# Designing a minibinder for a Hint domain-containing protein

Target, a Hedgehog/Intein (Hint) domain-containing protein from Rhodobacterales: MAGEMYLLSGDQIATYGSWSASFPGGKSNLHLNNVETLGDADSRYFLVRTQGDGDTVTNGQYFEVYEAVDDGNGNLVPGPTPVIPATYATPDAYNNTGAGDDYVIFGMYGGSKYVVDLSGFDDTSTASYMQGEDVLPGGDGEMNTYTLEEANPDASAVCFARGTLIRTPSGDVPVERLKVGKRVCVHGGKPQKIRWIARRRIVLGKANRHLAPIRIARDAFGSGKPLCDLTVSPNHRVMHRSSWAQLWFETPSVLLAAKFIVNGTTVVQETGATSVEYWHMLFDDHEVVWSNGVLTESLHPGDVALTGMARASRNELLEIFPELAGCGAVQRQTRFPSLRRYEADLLVRSGDLQLSADAF

Starting binder, 79 residues: VTYEVTNGEDGTYYFYEYDDDDDEPDNLRTFNPRDPDFDLEEFMEFYERFFRDNVRFSDEFIEELMEELREELEEVLRR

A model of the two together, with the target as the first chain:
Amino acid sequence: MAGEMYLLSGDQIATYGSWSASFPGGKSNLHLNNVETLGDADSRYFLVRTQGDGDTVTNGQYFEVYEAVDDGNGNLVPGPTPVIPATYATPDAYNNTGAGDDYVIFGMYGGSKYVVDLSGFDDTSTASYMQGEDVLPGGDGEMNTYTLEEANPDASAVCFARGTLIRTPSGDVPVERLKVGKRVCVHGGKPQKIRWIARRRIVLGKANRHLAPIRIARDAFGSGKPLCDLTVSPNHRVMHRSSWAQLWFETPSVLLAAKFIVNGTTVVQETGATSVEYWHMLFDDHEVVWSNGVLTESLHPGDVALTGMARASRNELLEIFPELAGCGAVQRQTRFPSLRRYEADLLVRSGDLQLSADAF
Amino acid sequence: VTYEVTNGEDGTYYFYEYDDDDDEPDNLRTFNPRDPDFDLEEFMEFYERFFRDNVRFSDEFIEELMEELREELEEVLRR
Repeated sequence: MAGEMYLLSGDQIATYGSWSASFPGGKSNLHLNNVETLGDADSRYFLVRTQGDGDTVTNGQYFEVYEAVDDGNGNLVPGPTPVIPATYATPDAYNNTGAGDDYVIFGMYGGSKYVVDLSGFDDTSTASYMQGEDVLPGGDGEMNTYTLEEANPDASAVCFARGTLIRTPSGDVPVERLKVGKRVCVHGGKPQKIRWIARRRIVLGKANRHLAPIRIARDAFGSGKPLCDLTVSPNHRVMHRSSWAQLWFETPSVLLAAKFIVNGTTVVQETGATSVEYWHMLFDDHEVVWSNGVLTESLHPGDVALTGMARASRNELLEIFPELAGCGAVQRQTRFPSLRRYEADLLVRSGDLQLSADAF
Repeated sequence: VTYEVTNGEDGTYYFYEYDDDDDEPDNLRTFNPRDPDFDLEEFMEFYERFFRDNVRFSDEFIEELMEELREELEEVLRR
């Protein structure tokens, strides 16, 4: 029987060897030792519920983990056997420190010892969870399956922050002032009409810090690119064009996610942000548009990760593009090849993609 | 005074008490589920009492924790 499946990166899942719980001042402090991640930010795994149901991960539910594999058509599917066999969730242990809004510990009393932490694991071999840290702003201290859906590292939440200037035939227009039917300038073609546009305000906390926006400083890609600070979602892809791309990837133009070019100076993830207002913009096909003067991708119907959208926006999109209801994996062509992190790192290390140090 | 329960890599449970001025804990009890003499009921009684006597949890939480612990340990131990 197929359960619900959730795509995660390999640095969000780890095994542990032992645990301890202490109670200073009557508060629980849970400590995991011998923590080893299954992989890294670029590896993919499916977390699969095999027993239980509902919108919350609770005790007595069983989950197993599969390595994600390509089905031959560009779709990720679970491999033939689990890398971690079905093991129970213990989210209520020790006054709710066994689970929180962004983590769940498995196998504390037996079975395979592993932990899912949507914030990811650092380089230490330990992890700690304290009473009070299990509840994030707006949360209830339990892992919701919606939060697991949002954690999908391949979700194409191509989002512009409020205030982003989108080039139109009549000039640059803030994204929040665009409407369905408005024409937008696109790379390599005639202006295209917006088919759907929506806003989502996200309250940011520990559970969804990975959704925090990335700020690309003015001039980070050279003079006037961007014209002013450009703020986008982490998976938002920018276009890069060079002869190195032609040599290494057999195409002069490539797309790379903003999260792959974070450098701590001119490109930074705003992990301290408490909220962000994101805007989605869709055309009939995947397009590349000017955002504060930088070529970036739009969201397109076949590339919509329905996770991470408000339910009302998801339902509206499915009314416009009913064929998306049958898509289990993203199979739509992007306008240009999309680079993996390793490939983006090559461009940065080679000097082909230079991130200016003179931005402010 | 601080209390601690530890589950080691071999599955052994250790129950400790820490003096505020002493970094070396007192081992109150040890239970190894792989021990041929392991008694699940004795373990469950000690575990519940440890929490009830030494840690300020509600009765409802302790009952839920004990039920969860029993279910998972019985499955693991293959009665």

The binder's first strand pairs with a target strand through backbone hydrogen bonds to target Trp19, Ala21 and the adjoining loop residue Phe23. Hydrophobic binder side chains gather around that phenylalanine, while the second helix lies across target Tyr62, Tyr88, Tyr94 and Tyr109.

All structures and binding effects here are computed, not measured. Each round mutates the template, meaning the best design so far. Residues belong to the binder unless marked as the target's.

## Round 1: Glu75Ile

Problem: Would you expect Glu75Ile to destabilise the complex?

Solution: No, predicted stability stays about the same, and the template is kept. Glu75, in the second helix, hydrogen-bonds to target Tyr62. Isoleucine cannot do so and makes no lasting contact, suggesting that this bond contributes little.

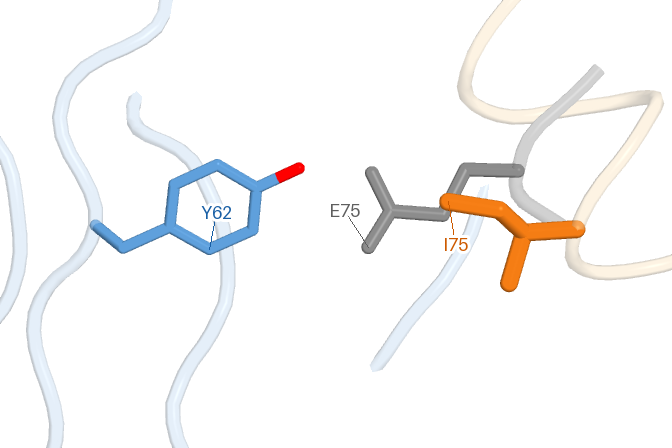
Glu75Ile beside target Tyr62, with the old side chain gray, the new one orange and the target residue blue. Only one of the repeated predictions is pictured each time, with dashes for its possible hydrogen bonds; the text goes by what most predictions agree on, which may be fewer bonds.

## Round 2: Glu4Pro

Problem: How would you characterise the binding outcome of Glu4Pro?

Solution: Predicted binding is severely impaired. Glu4 rests against target Ser20 and Ser22, whereas the variant cannot be placed reliably. Proline lacks an amide hydrogen and restricts the backbone, so it probably distorts the pairing strand.

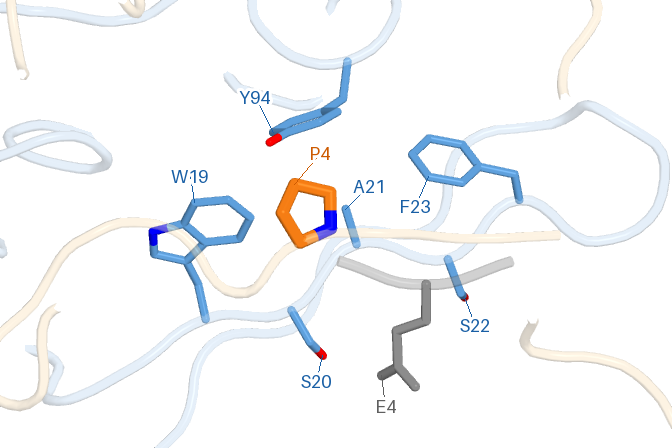
Glu4Pro laid onto the template's pose, near target Ser20, Ala21 and Ser22.

## Round 3: Val76Lys

Problem: Does the Val76Lys variant lose or gain affinity relative to the template?

Solution: It loses predicted affinity. Val76, late in the second helix, sits against target Gly110; lysine only grazes target Gly110 and Gly111. Asn7 also loses a hydrogen bond to target Trp19, and Glu72 leaves target Tyr88. A compact, nonpolar side chain may suit this glycine loop better.

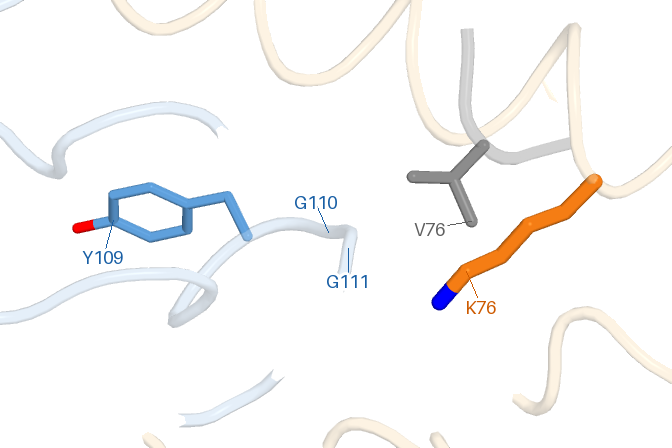
Val76Lys with target Tyr109, Gly110 and Gly111.

## Round 4: Asn7Gln/Tyr13Phe

Problem: Does Asn7Gln/Tyr13Phe favour or disfavour binding?

Solution: It is predicted to disfavour binding. In the template, first-strand Asn7 hydrogen-bonds to target Trp19 and Lys113, and second-strand Tyr13 touches the same tryptophan. The variant's placement is uncertain. Either the longer amide side chain or the missing hydroxyl could be responsible.

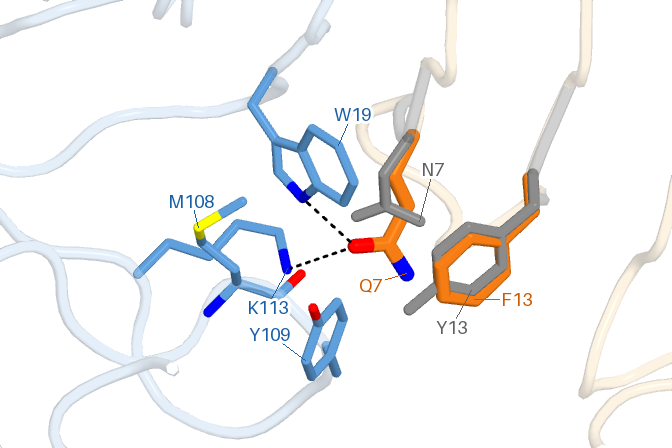
Asn7Gln/Tyr13Phe with target Trp19, Met108, Tyr109 and Lys113.

## Round 5: Val55Ser/Leu65Ile

Problem: In the model, does Val55Ser/Leu65Ile tighten or loosen the complex?

Solution: It tightens the modelled complex and becomes the template. Loop residue 55 still touches target Phe23, now joined by Phe50, and Arg56 gains a backbone hydrogen bond to target Gly26. In the second helix, Ile65 keeps leucine's contact with target Tyr109 and adds target Pro91. Serine may let the loop settle, and isoleucine's branching may fit better, but their contributions cannot be separated.

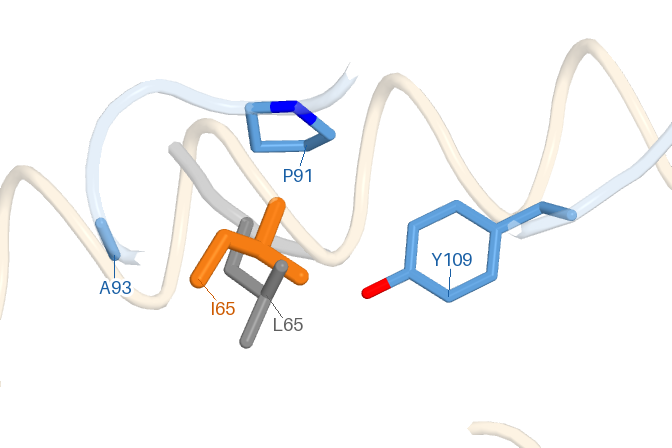
Leu65Ile with target Pro91, Ala93 and Tyr109.

## Round 6: Glu9Arg

Problem: Does Glu9Arg reduce affinity for the target?

Solution: No, predicted affinity seems steady, and the template stays. Arginine preserves this loop position's contact with target Gly17 and adds a hydrogen bond to target Asn34, while Ile65 loses target Pro91. The gain and loss may cancel.

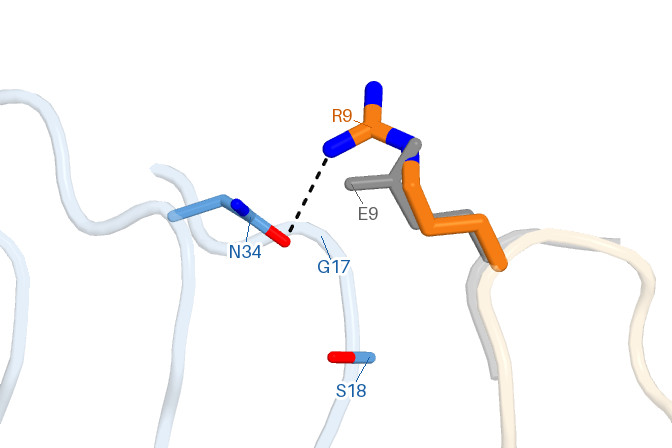
Glu9Arg with target Gly17, Ser18 and Asn34.

## Round 7: Glu4Leu

Problem: Would you expect Glu4Leu to destabilise the complex?

Solution: Yes, the modelled complex is destabilised. Glu4 lies along target Ser20, Ala21 and Ser22; leucine keeps only the last two. Elsewhere, Phe61 gains target Pro91 and Glu64 escapes the like charge of target Asp92, yet these apparently do not compensate. The serine-lined surface may prefer a polar partner.

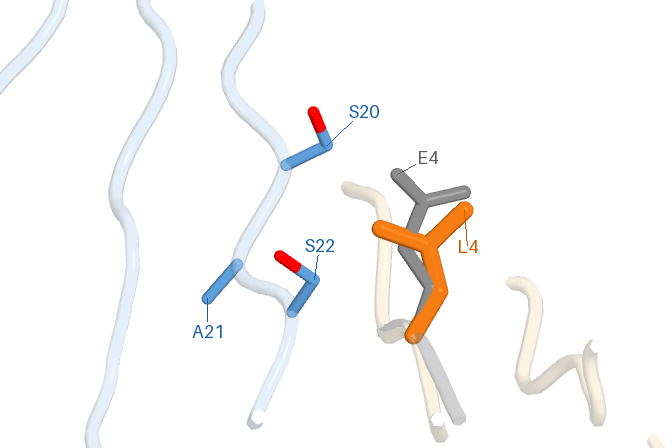
Glu4Leu with target Ser20, Ala21 and Ser22.

## Round 8: Glu9Asp/Phe50Arg

Problem: How would you characterise binding after Glu9Asp/Phe50Arg?

Solution: Predicted binding is greatly impaired. The template sets Glu9 against target Gly17 and first-helix Phe50 against target Phe23; the variant has no dependable placement. Replacing an aromatic contact with a charge is a plausible cause, although the shorter loop side chain may also matter.

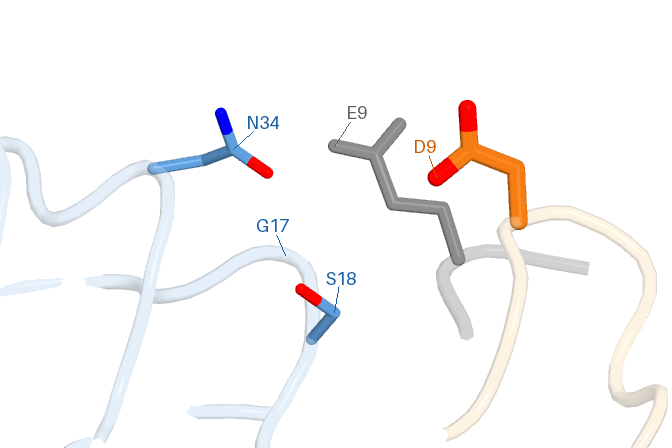
Glu9Asp laid onto the template's pose, near target Gly17, Ser18 and Asn34.

## Round 9: Asn54Arg/Ser58Gly

Problem: Does the Asn54Arg/Ser58Gly variant lose or gain affinity?

Solution: Its predicted affinity falls sharply. Before and after, first-helix residue 54 only brushes target Phe23 and Gly26, and loop residue 58 makes no persistent contact. However, Ser55 loses target Phe23, and Arg56 loses its backbone bond and packing with target Gly26. Arginine's bulk or glycine's flexibility may unsettle the intervening loop.

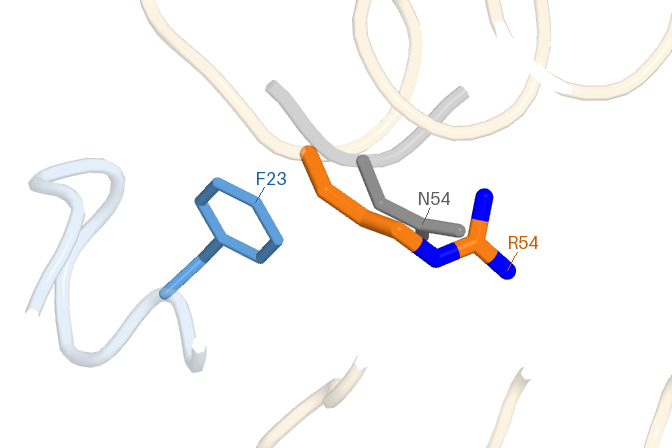
Asn54Arg near target Phe23.

## Round 10: Tyr3Val/Asn54Ser

Problem: Does Tyr3Val/Asn54Ser favour or disfavour binding?

Solution: It strongly disfavours predicted binding. Val3 retains the first strand's backbone bond to target Phe23, and Ser54 now rests against that residue, but Phe50 and Ser55 both lose it. Disrupting this cluster seems to outweigh any relief from Arg56 parting from the like-charged target Lys27. Either mutation could be responsible.

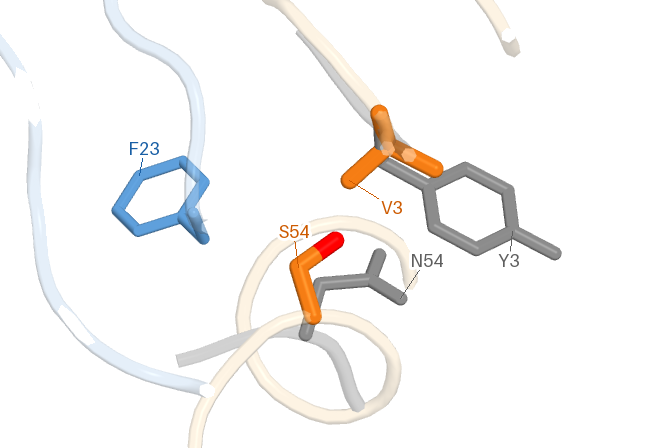
Tyr3Val/Asn54Ser around target Phe23.

## Round 11: Phe50Tyr/Glu72Leu

Problem: Does Phe50Tyr/Glu72Leu tighten or loosen the complex?

Solution: It greatly loosens the modelled complex, leaving no trustworthy pose. In the template, Phe50 meets target Phe23, while second-helix Glu72 hydrogen-bonds to target Tyr62 and lies against target Tyr88 and Tyr109. Leucine cannot form that bond, and tyrosine's added hydroxyl may fit poorly; neither effect is isolated.

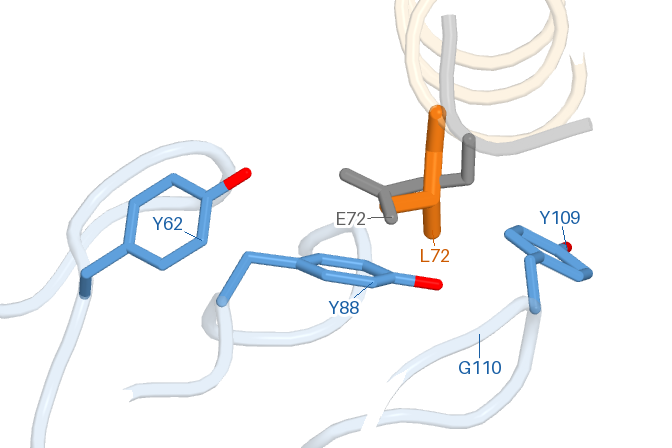
Glu72Leu laid onto the template's pose, near target Tyr62, Tyr88 and Tyr109.

## Round 12: Val5His/Leu73Ile

Problem: Does Val5His/Leu73Ile reduce affinity?

Solution: Yes, predicted affinity drops steeply, and the binder's position becomes uncertain. Val5 touches target Trp19 and pairs its backbone with target Ala21, whereas second-helix Leu73 has no stable contact. Suspicion therefore falls on the larger, more polar histidine in the pairing strand, though it is not tested alone.

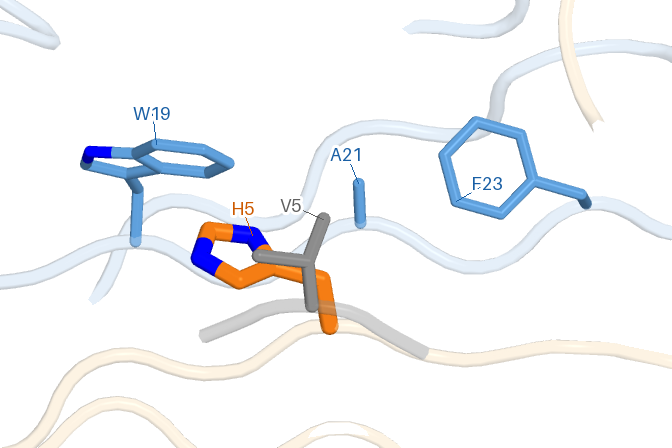
Val5His with target Trp19, Ala21 and Phe23.

## Round 13: Glu71His

Problem: Would you expect Glu71His to destabilise the complex?

Solution: No, the complex is predicted to be stabilised, and this variant becomes the template. Glu71, in the second helix, has no consistent contact, and histidine only skims target Tyr62. Glu64 also moves away from target Asp92, possibly easing repulsion, but these small changes do not clearly explain the gain.

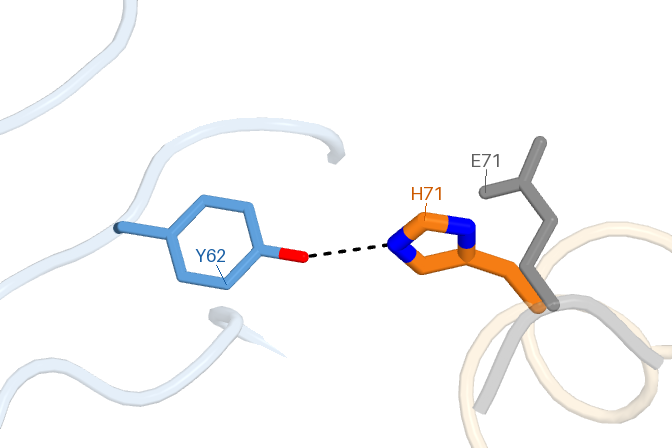
Glu71His near target Tyr62.

## Round 14: Glu4Tyr

Problem: How would you characterise the binding outcome of Glu4Tyr?

Solution: Predicted binding is impaired. Tyrosine keeps target Ser22 but, like leucine, loses target Ser20. Elsewhere, Phe61 gains target Met143 and Glu72 loses target Gly110. Flexible, polar glutamate may span the two serines better than a ring does.

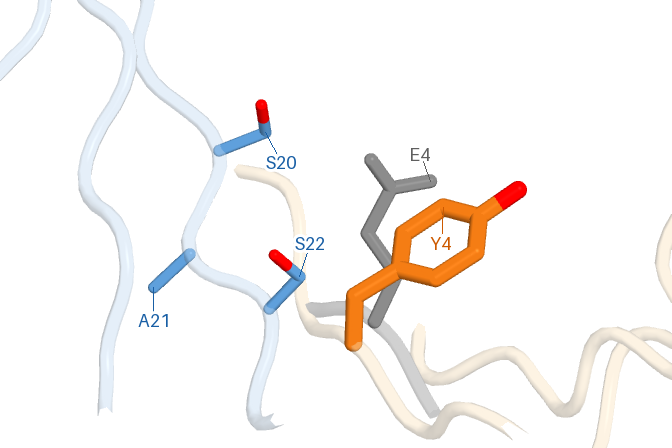
Glu4Tyr with target Ser20, Ala21 and Ser22.

## Round 15: Gly8Ala/Phe61Gln

Problem: Does the Gly8Ala/Phe61Gln variant lose or gain affinity?

Solution: It gains predicted affinity and becomes the template. Ala8, like glycine, scarcely reaches target Gly17 and Ser18. In the second helix, Gln61 keeps target Ala93 but gives up target Pro91. Thr2 gains target Pro24 and Ile65 gains target Ala93, although Glu64 again approaches target Asp92. Alanine may stiffen the first strand, or glutamine may let the helix seat better.

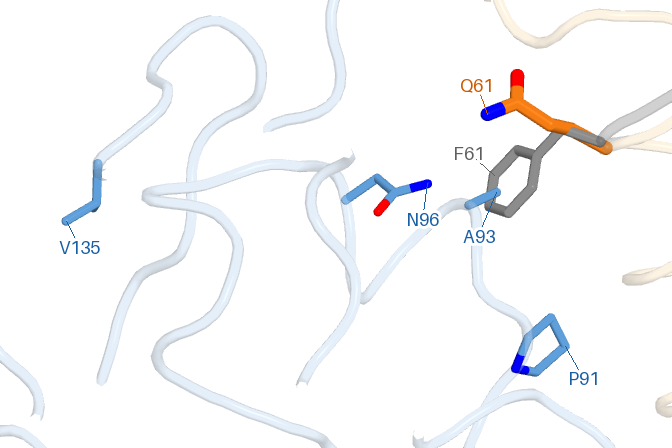
Phe61Gln with target Pro91, Ala93, Asn96 and Val135.

## The resulting design

The best design carries Gly8Ala/Val55Ser/Phe61Gln/Leu65Ile/Glu71His and is predicted to bind far better than the starting binder.

Final sequence: VTYEVTNAEDGTYYFYEYDDDDDEPDNLRTFNPRDPDFDLEEFMEFYERFFRDNSRFSDEQIEEIMEELRHELEEVLRR

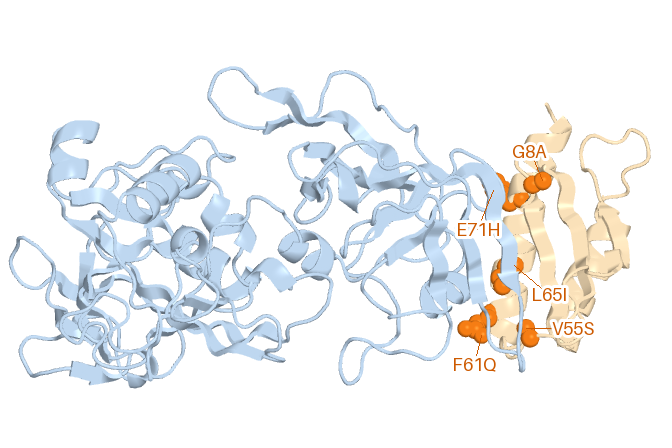
The final complex, with the target pale blue, the binder pale orange and the mutated side chains as orange spheres.

## What this target wants

The predictions favour a binder strand that pairs through positions 3, 5 and 7 with target Phe23, Ala21 and Trp19. Glutamate is preferred at position 4, while compact Val5, hydrogen-bonding Asn7 and aromatic Tyr13 meet target Trp19.

They also favour aromatic residues at 50, 51 and 57 around target Phe23, with small Ser55 in a loop that lets the Arg56 backbone reach target Gly26. Along the second helix, hydrophobic Ile65 and Leu69 and long, polar Glu68 and Glu72 cover target Tyr109. Histidine is favoured at 71, as are Ala8 and Gln61 together.

The predictions argue against proline, leucine or tyrosine at 4 and lysine at 76. Mutations at 5, 7, 13, 50, 54 and 72 look risky, although that evidence comes only from pairs. Preserving the paired strand and the cluster around target Phe23 appears to matter more than peripheral hydrogen bonds from positions 9 or 75.